Student: How does a binder grip a site that offers an exposed strand edge, with backbone groups to satisfy, beside greasy side chains bordered by charges? My target is a bacterial universal stress protein.

Target: MRVQYILVPVDFSPDAEQALDDAIALGQVFQARLSLLHVVSLPGFTEVNLSAYSQKLENSARQQMETYQQRVTHAGLPSETQVIHGDPYRSIVQAATDQPVDLIIMGTHGRTGIPHLLIGSVAERVVRLAPCPVLVTRCPKDQAPLQVGGVPS

Starting 91-residue minibinder: MKKIKTFKIKEEDLDIEALKEILKNGEIEIYYTEEQKEQIRELIALLLLAGAELNKEVPFKFVIKDLGEEKKIKAKIRKEGDEIVIEYEEE

Backbone model:
Amino acid sequence: MRVQYILVPVDFSPDAEQALDDAIALGQVFQARLSLLHVVSLPGFTEVNLSAYSQKLENSARQQMETYQQRVTHAGLPSETQVIHGDPYRSIVQAATDQPVDLIIMGTHGRTGIPHLLIGSVAERVVRLAPCPVLVTRCPKDQAPLQVGGVPS
Amino acid sequence: MKKIKTFKIKEEDLDIEALKEILKNGEIEIYYTEEQKEQIRELIALLLLAGAELNKEVPFKFVIKDLGEEKKIKAKIRKEGDEIVIEYEEE
């Protein structure tokens, strides 16, 4: 099978940056289209004027997505971006179900990632529920001159 | 039980430097089911080639989604004319 359509869920974390780099590199090999997806997730309760707050979050996300899309365009790949509201893992699985996605490439941890965890909760659920293969990337936590604590034991 | 898979690609069609950047920048794990194995054969072969080009053991994990178990994959790479041939074994 040839990988032609890659879904890249992003939350603008370091792991998402690495996932985008990996998706661009693989996309160049396969000449694949990249679909960049960000899910705006709101707290479980509602107060006054929540729609205005939601709009500000969406606008910020769209600006950051433009930066990500520029990197894909500079790499010579076709892409689309989407910012939606909802639950992250359900929205990612739904997007992969609604479109002919051949591969999901995503980071292992989101914005609140813990260095010693193998996989974050969103990525773990996507791995279990996705209708297609999932490549999970992990940003190197340690730079080149890091102490022994950065070496697995 | 070992299964041998073969992948061939013309050398001119390969951007090996892009693949090597994936392995230099971090670790990857690929999750798939038995039904999905054929969908990612080419991806697996290309990543194995990139690992060999870096003179490293391939640092990524192949995990069957339903079992969550890692598989060890061994690869042999050779050149046949203008094609690169990648043979690999699972388990």

Tutor: This binder pairs its second strand with that edge and lays two helices over the greasy surface. All structures and outcomes here are computed, with no experiment behind them. Mutated residues are always the binder's, and the partners they touch are the target's.

Student: Strand residue Ile30 rests on Leu135, and Leu46, in the second helix, on Phe30. Is p.Ile30Leu + p.Leu46Ile bad news for binding?

Tutor: No, good news: predicted binding rises, making this the running best. Leu30 keeps Leu135, Ile46 reaches Val29 as well as Phe30, and binder Glu42 gains a salt bridge with Arg2. This mutant alone cannot divide the credit.

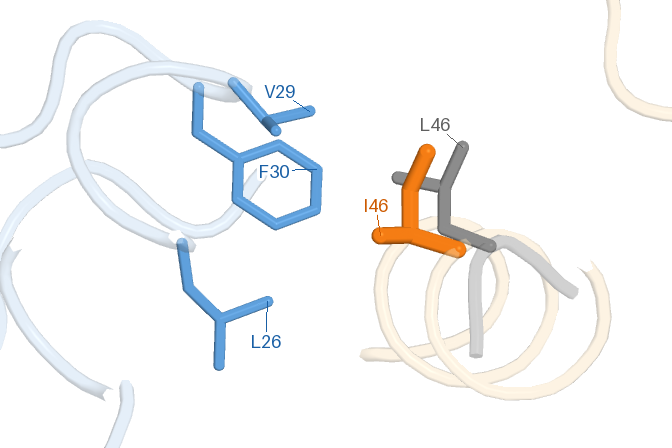
p.Leu46Ile near Leu26, Val29 and Phe30, with the old side chain gray, the new orange and target residues blue. Dashes in these pictures mark polar contacts in a single prediction; the text follows the consensus of the predictions, so the two can differ.

Student: Leu30 now touches Leu135. Identify the impact of reverting it with p.Leu30Ile.

Tutor: Predicted binding strength decreases. Ile30 still meets Leu135, so contacts don't explain it, but leucine evidently contributes, perhaps through its shape.

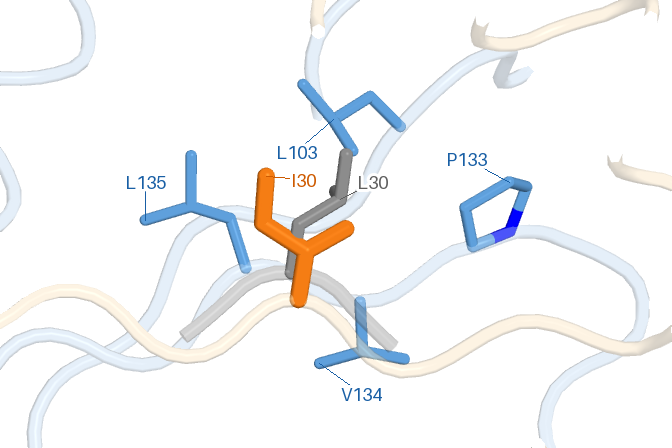
p.Leu30Ile near Leu103, Pro133, Val134 and Leu135.

Student: Gln36, in the second helix, hydrogen-bonds to Pro131's backbone and lies against Cys132 and Pro133. Would p.Gln36Met make the binder better?

Tutor: Probably not; it looks unchanged, so glutamine stays. Methionine keeps the packing without that hydrogen bond, and binder Lys65 loses its bond to Cys132. A slender, flexible chain may suffice here.

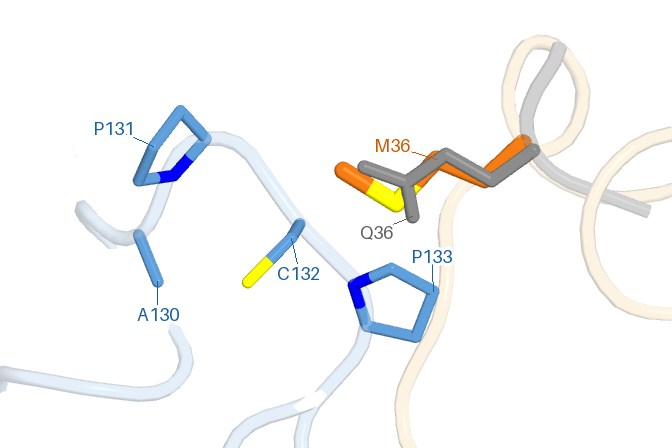
p.Gln36Met near Ala130, Pro131, Cys132 and Pro133.

Student: Strand residue Tyr31 covers Val127 and Val136 and pairs backbones with Val134; helical Ala45 has no stable partner. Tell me whether p.Tyr31Lys + p.Ala45Gly affects binding.

Tutor: It seems to: predicted binding weakens greatly, and no reliable complex emerges. Lysine may cover the valines poorly, or glycine may loosen the helix.

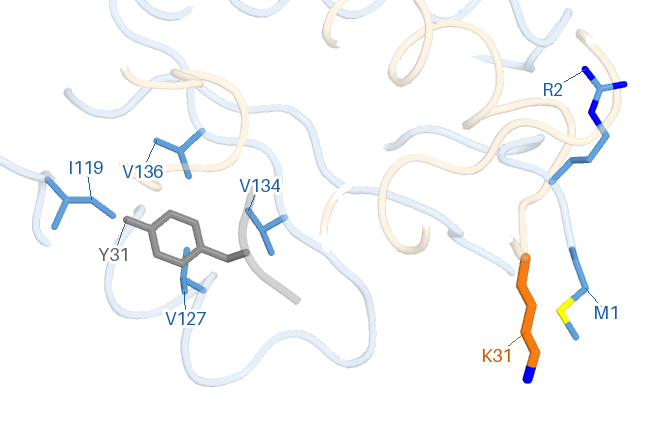
p.Tyr31Lys overlaid on the earlier pose, near Ile119, Val127, Val134 and Val136.

Student: Tyr31 sits on those valines, and Gln36 on the Pro131 loop. Predict the consequence of p.Tyr31Glu + p.Gln36Met.

Tutor: Probably far weaker engagement, with the binder's placement uncertain. Met36 alone was neutral, so suspicion falls on glutamate, a charge against a nonpolar surface.

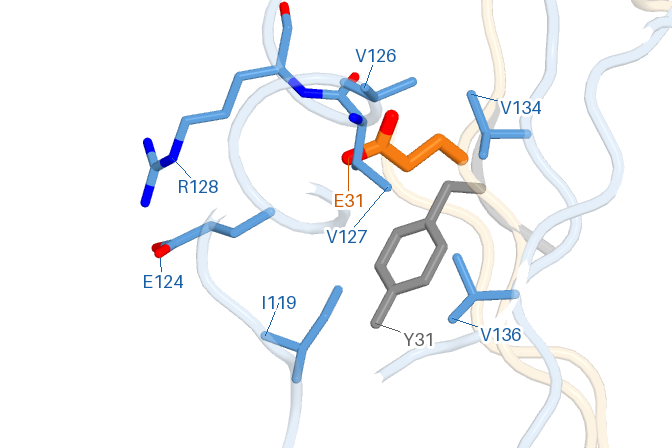
p.Tyr31Glu overlaid on the earlier pose, near Glu124, Val127, Arg128 and Val136.

Student: Back to Leu30, against Leu135. Is p.Leu30Met bad news?

Tutor: Yes, predicted binding suffers. Methionine touches Leu103 as well as Leu135, but its flexible chain may fit less snugly.

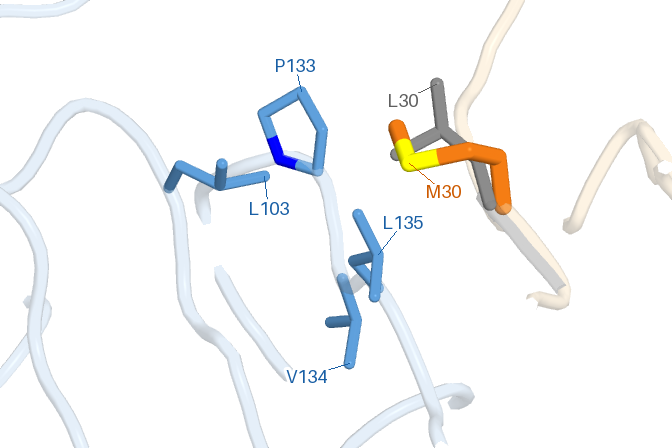
p.Leu30Met near Leu103, Pro133, Val134 and Leu135.

Student: Tyr31's ring lies on Val127 and Val136. Identify the impact of p.Tyr31Leu.

Tutor: Predicted binding strength drops sharply, leaving no trustworthy pose. Being greasy is apparently not enough; the flat ring may be what counts.

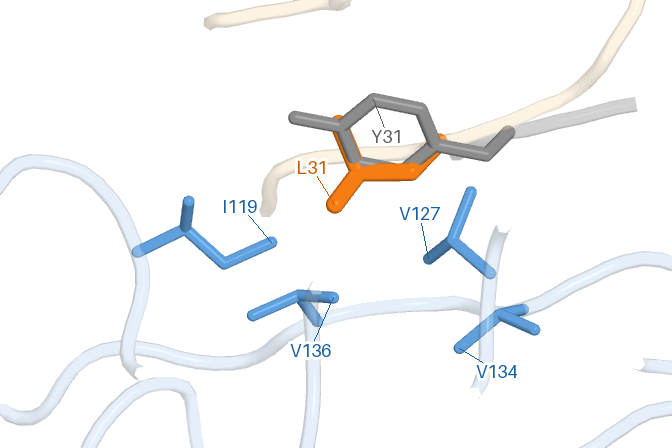
p.Tyr31Leu near Ile119, Val127, Val134 and Val136.

Student: Would p.Leu30Tyr, replacing the leucine on Leu135, make the binder better?

Tutor: Probably not; it looks far worse, with no convincing docked arrangement. The space seems too tight for tyrosine.

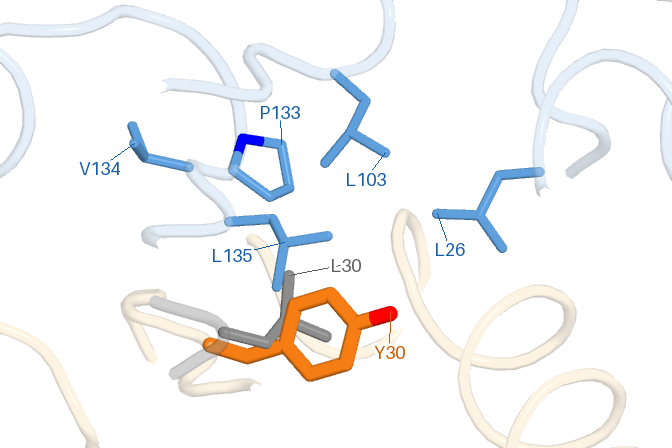
p.Leu30Tyr near Leu26, Leu103, Pro133 and Leu135.

Student: Gln36 bonds to Pro131. Loop residue Lys65 touches Val127 and bonds to the backbones of Val127, Ala130 and Cys132. Tell me whether p.Gln36Leu + p.Lys65Ile affects binding.

Tutor: It seems to: predicted binding weakens severely, and the pose becomes unreliable. Neither new side chain can donate hydrogen bonds to backbone carbonyls. Since Met36 was tolerated, losing lysine is the likelier cause, though it isn't isolated.

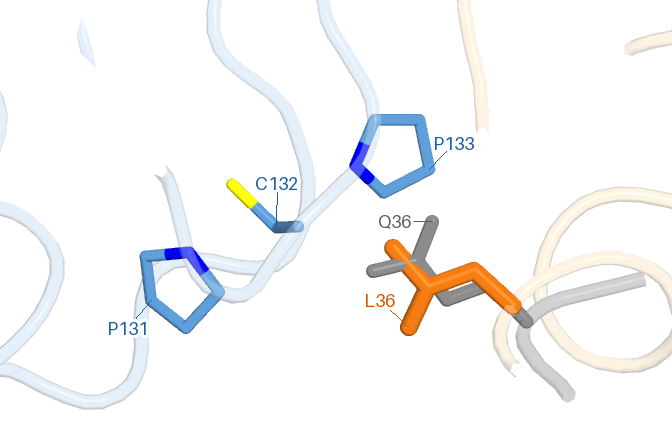
p.Gln36Leu near Pro131, Cys132 and Pro133.

Student: Leu30 meets Leu135, while helical Glu38 only grazes Met1. Predict the consequence of p.Leu30Arg + p.Glu38Tyr.

Tutor: Probably much weaker engagement, without a dependable complex. Burying arginine among leucines should be costly, although Tyr38 could share the blame.

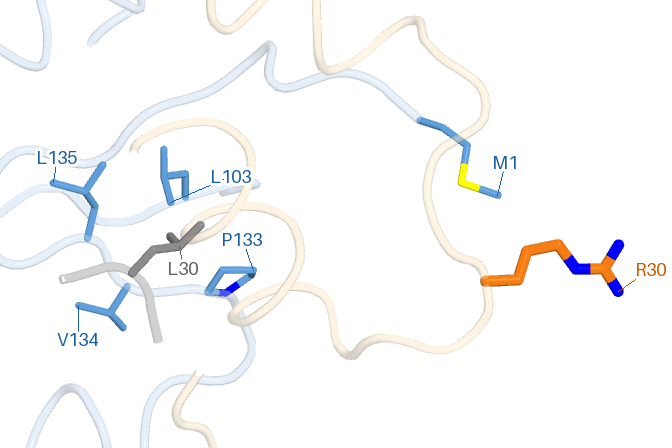
p.Leu30Arg overlaid on the earlier pose, near Leu103, Pro133 and Leu135.

Student: Leu19, in the first helix, touches Ala25, and Gln36 bonds to Pro131. Is p.Leu19Met + p.Gln36Phe bad news?

Tutor: Yes, predicted binding suffers badly. Met19 shifts to Val29, Phe36 lies along Pro131, Cys132 and Pro133 without the hydrogen bond, and binder Glu42 stops packing against Arg2. The ring may be too bulky, but either mutation could be responsible.

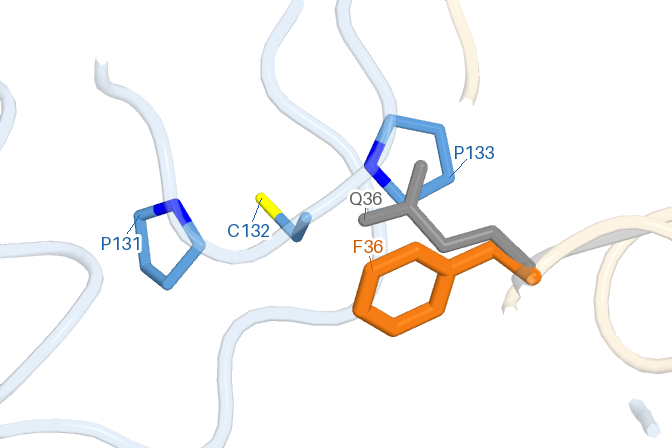
p.Gln36Phe near Pro131, Cys132 and Pro133.

Student: Leu47, in the second helix, just brushes Leu26 and Leu135. Identify the impact of p.Leu47Glu.

Tutor: Predicted binding strength falls steeply, and no pose is credible. Even a lightly touching residue may be buried, where a carboxylate would lose its water.

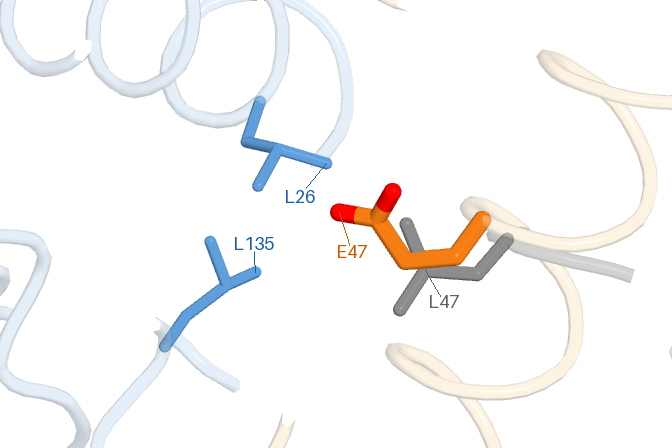
p.Leu47Glu near Leu26 and Leu135.

Student: Would p.Leu47Val, beside those same leucines, make the binder better?

Tutor: Probably not; it looks worse, though less so than glutamate. Valine holds no consistent target contact, and binder Glu42 loses its packing on Arg2. The position seems to need reach as well as greasiness.

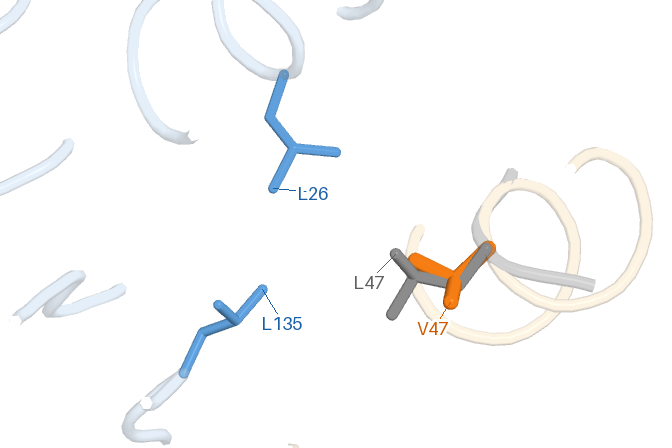
p.Leu47Val near Leu26 and Leu135.

Student: Leu43, on that helix, nestles against Leu26, Phe30 and Leu103. Tell me whether p.Leu43Phe affects binding.

Tutor: It seems to: predicted binding weakens. Phenylalanine keeps those partners and adds Val3 and Leu135, which may reflect crowding more than good fit.

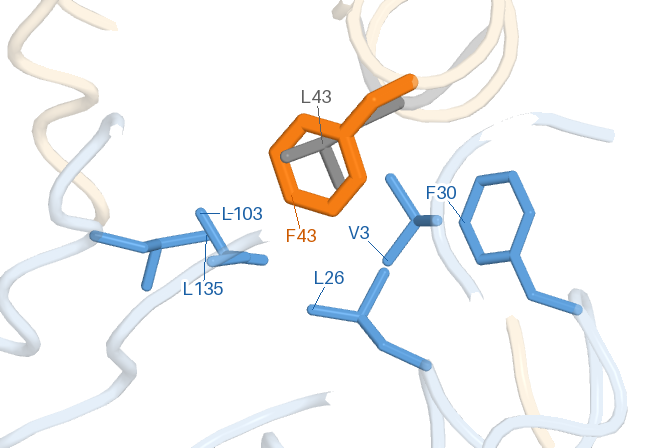
p.Leu43Phe near Val3, Leu26, Phe30, Leu103 and Leu135.

Student: Ile22, in the first helix, touches Asp21 and Ala25, and its backbone bonds to Gln18. Predict the consequence of p.Ile22Val.

Tutor: Probably stronger engagement, and this becomes the running best. Valine keeps those contacts, while binder Leu23 meets Leu26, binder Asn25 bonds to Gln18, and binder Leu47 settles on Leu135. A smaller side chain may let the helix sit better.

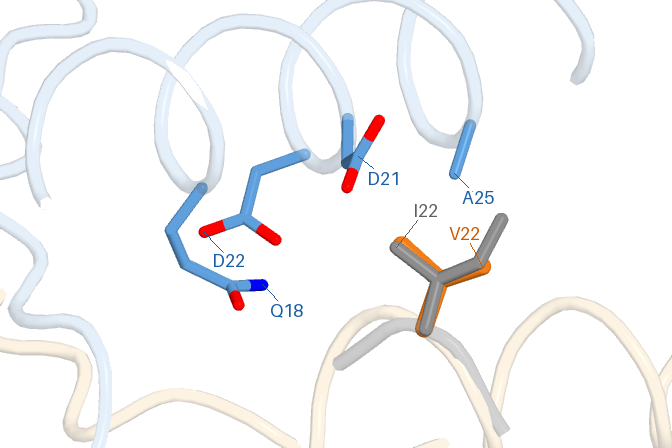
p.Ile22Val near Gln18, Asp21, Asp22 and Ala25.

Student: Gln36 still bonds to Pro131, and Gly51, in the second helix, has no regular partner. Is p.Gln36Met + p.Gly51Ile bad news?

Tutor: Yes, predicted binding suffers. Met36 lies against Pro131, Cys132 and Pro133, Ile51 finds no partner, and the contacts just gained disappear. Met36 was neutral earlier, so isoleucine may be disturbing the binder's own packing.

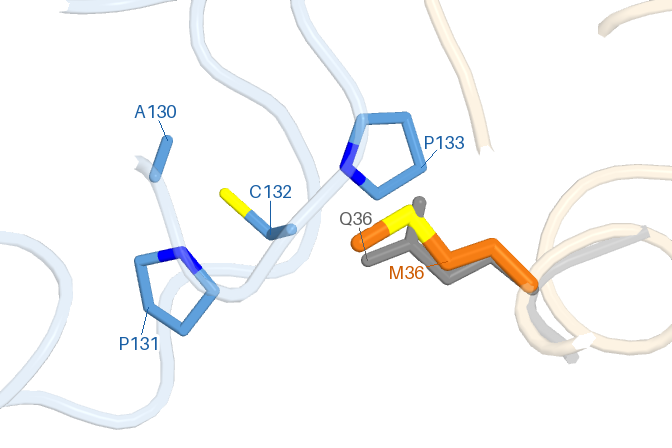
p.Gln36Met near Ala130, Pro131, Cys132 and Pro133.

Student: Tyr31 still covers Val127 and Val136, while Ile64, in the third strand, has no lasting target contact. Identify the impact of p.Tyr31His + p.Ile64Glu.

Tutor: Predicted binding strength increases, and both mutations join the running best. His31 keeps Val127 and the Val134 pairing, binder Glu29 takes over packing on Val136, and binder Glu42 reaches Met1. Glu64 makes no steady contact, and the contacts gained with Val22 vanish. Histidine's acceptance suggests a flat ring matters, but neither mutation can claim the gain alone.

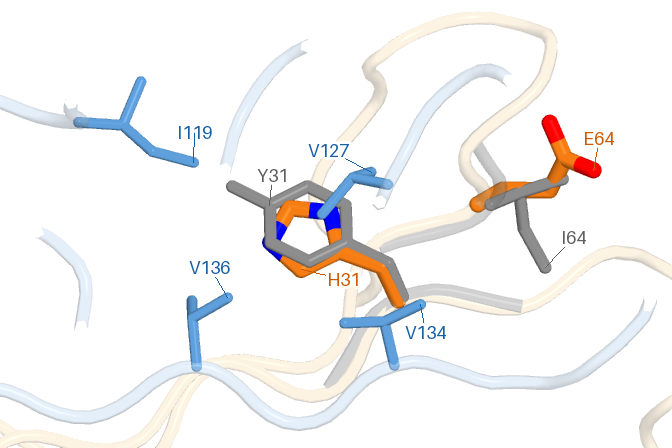
p.Tyr31His + p.Ile64Glu, with target residues Ile119, Val127, Val134 and Val136.

Student: Which design comes out best overall?

Tutor: That one, carrying p.Ile22Val + p.Ile30Leu + p.Tyr31His + p.Leu46Ile + p.Ile64Glu. It is predicted to bind far better than the start, with a confidently modelled interface.

Final sequence: MKKIKTFKIKEEDLDIEALKEVLKNGEIELHYTEEQKEQIRELIAILLLAGAELNKEVPFKFVEKDLGEEKKIKAKIRKEGDEIVIEYEEE

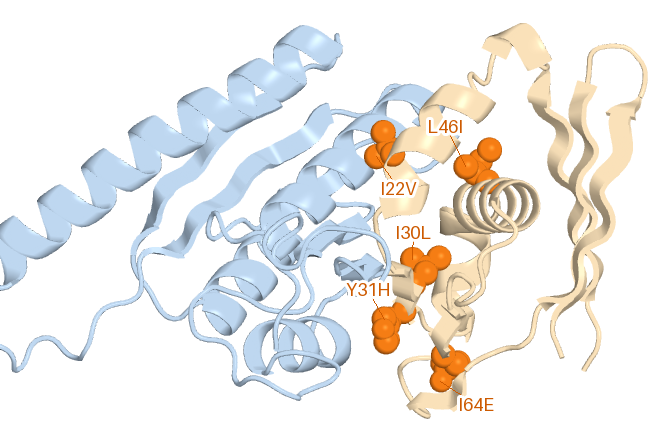
The final complex, target pale blue and binder pale orange, with side chains that differ from the start as orange spheres.

Student: So what does this target want?

Tutor: The predictions favor backbone pairing from binder positions 27, 29 and 31 to target Arg138, Val136 and Val134, with binder Glu27 also salt-bridging Arg138. They favor a flat ring at 31 over Val127, and leucines at 30, 43 and 47 facing the target's patch of Leu26, Phe30, Leu103 and Leu135. Binder Val22 suits the spot by Ala25, and Ile46 sits on Val29. At the target's proline-containing loop, they favor keeping Lys65 for the backbone carbonyls and a slender chain such as glutamine at 36.

They disfavor charges facing the greasy patch, large rings at 30 or 43, shortening 47, and the ringless replacements tried at 31. Fit appears to matter more than extra contacts.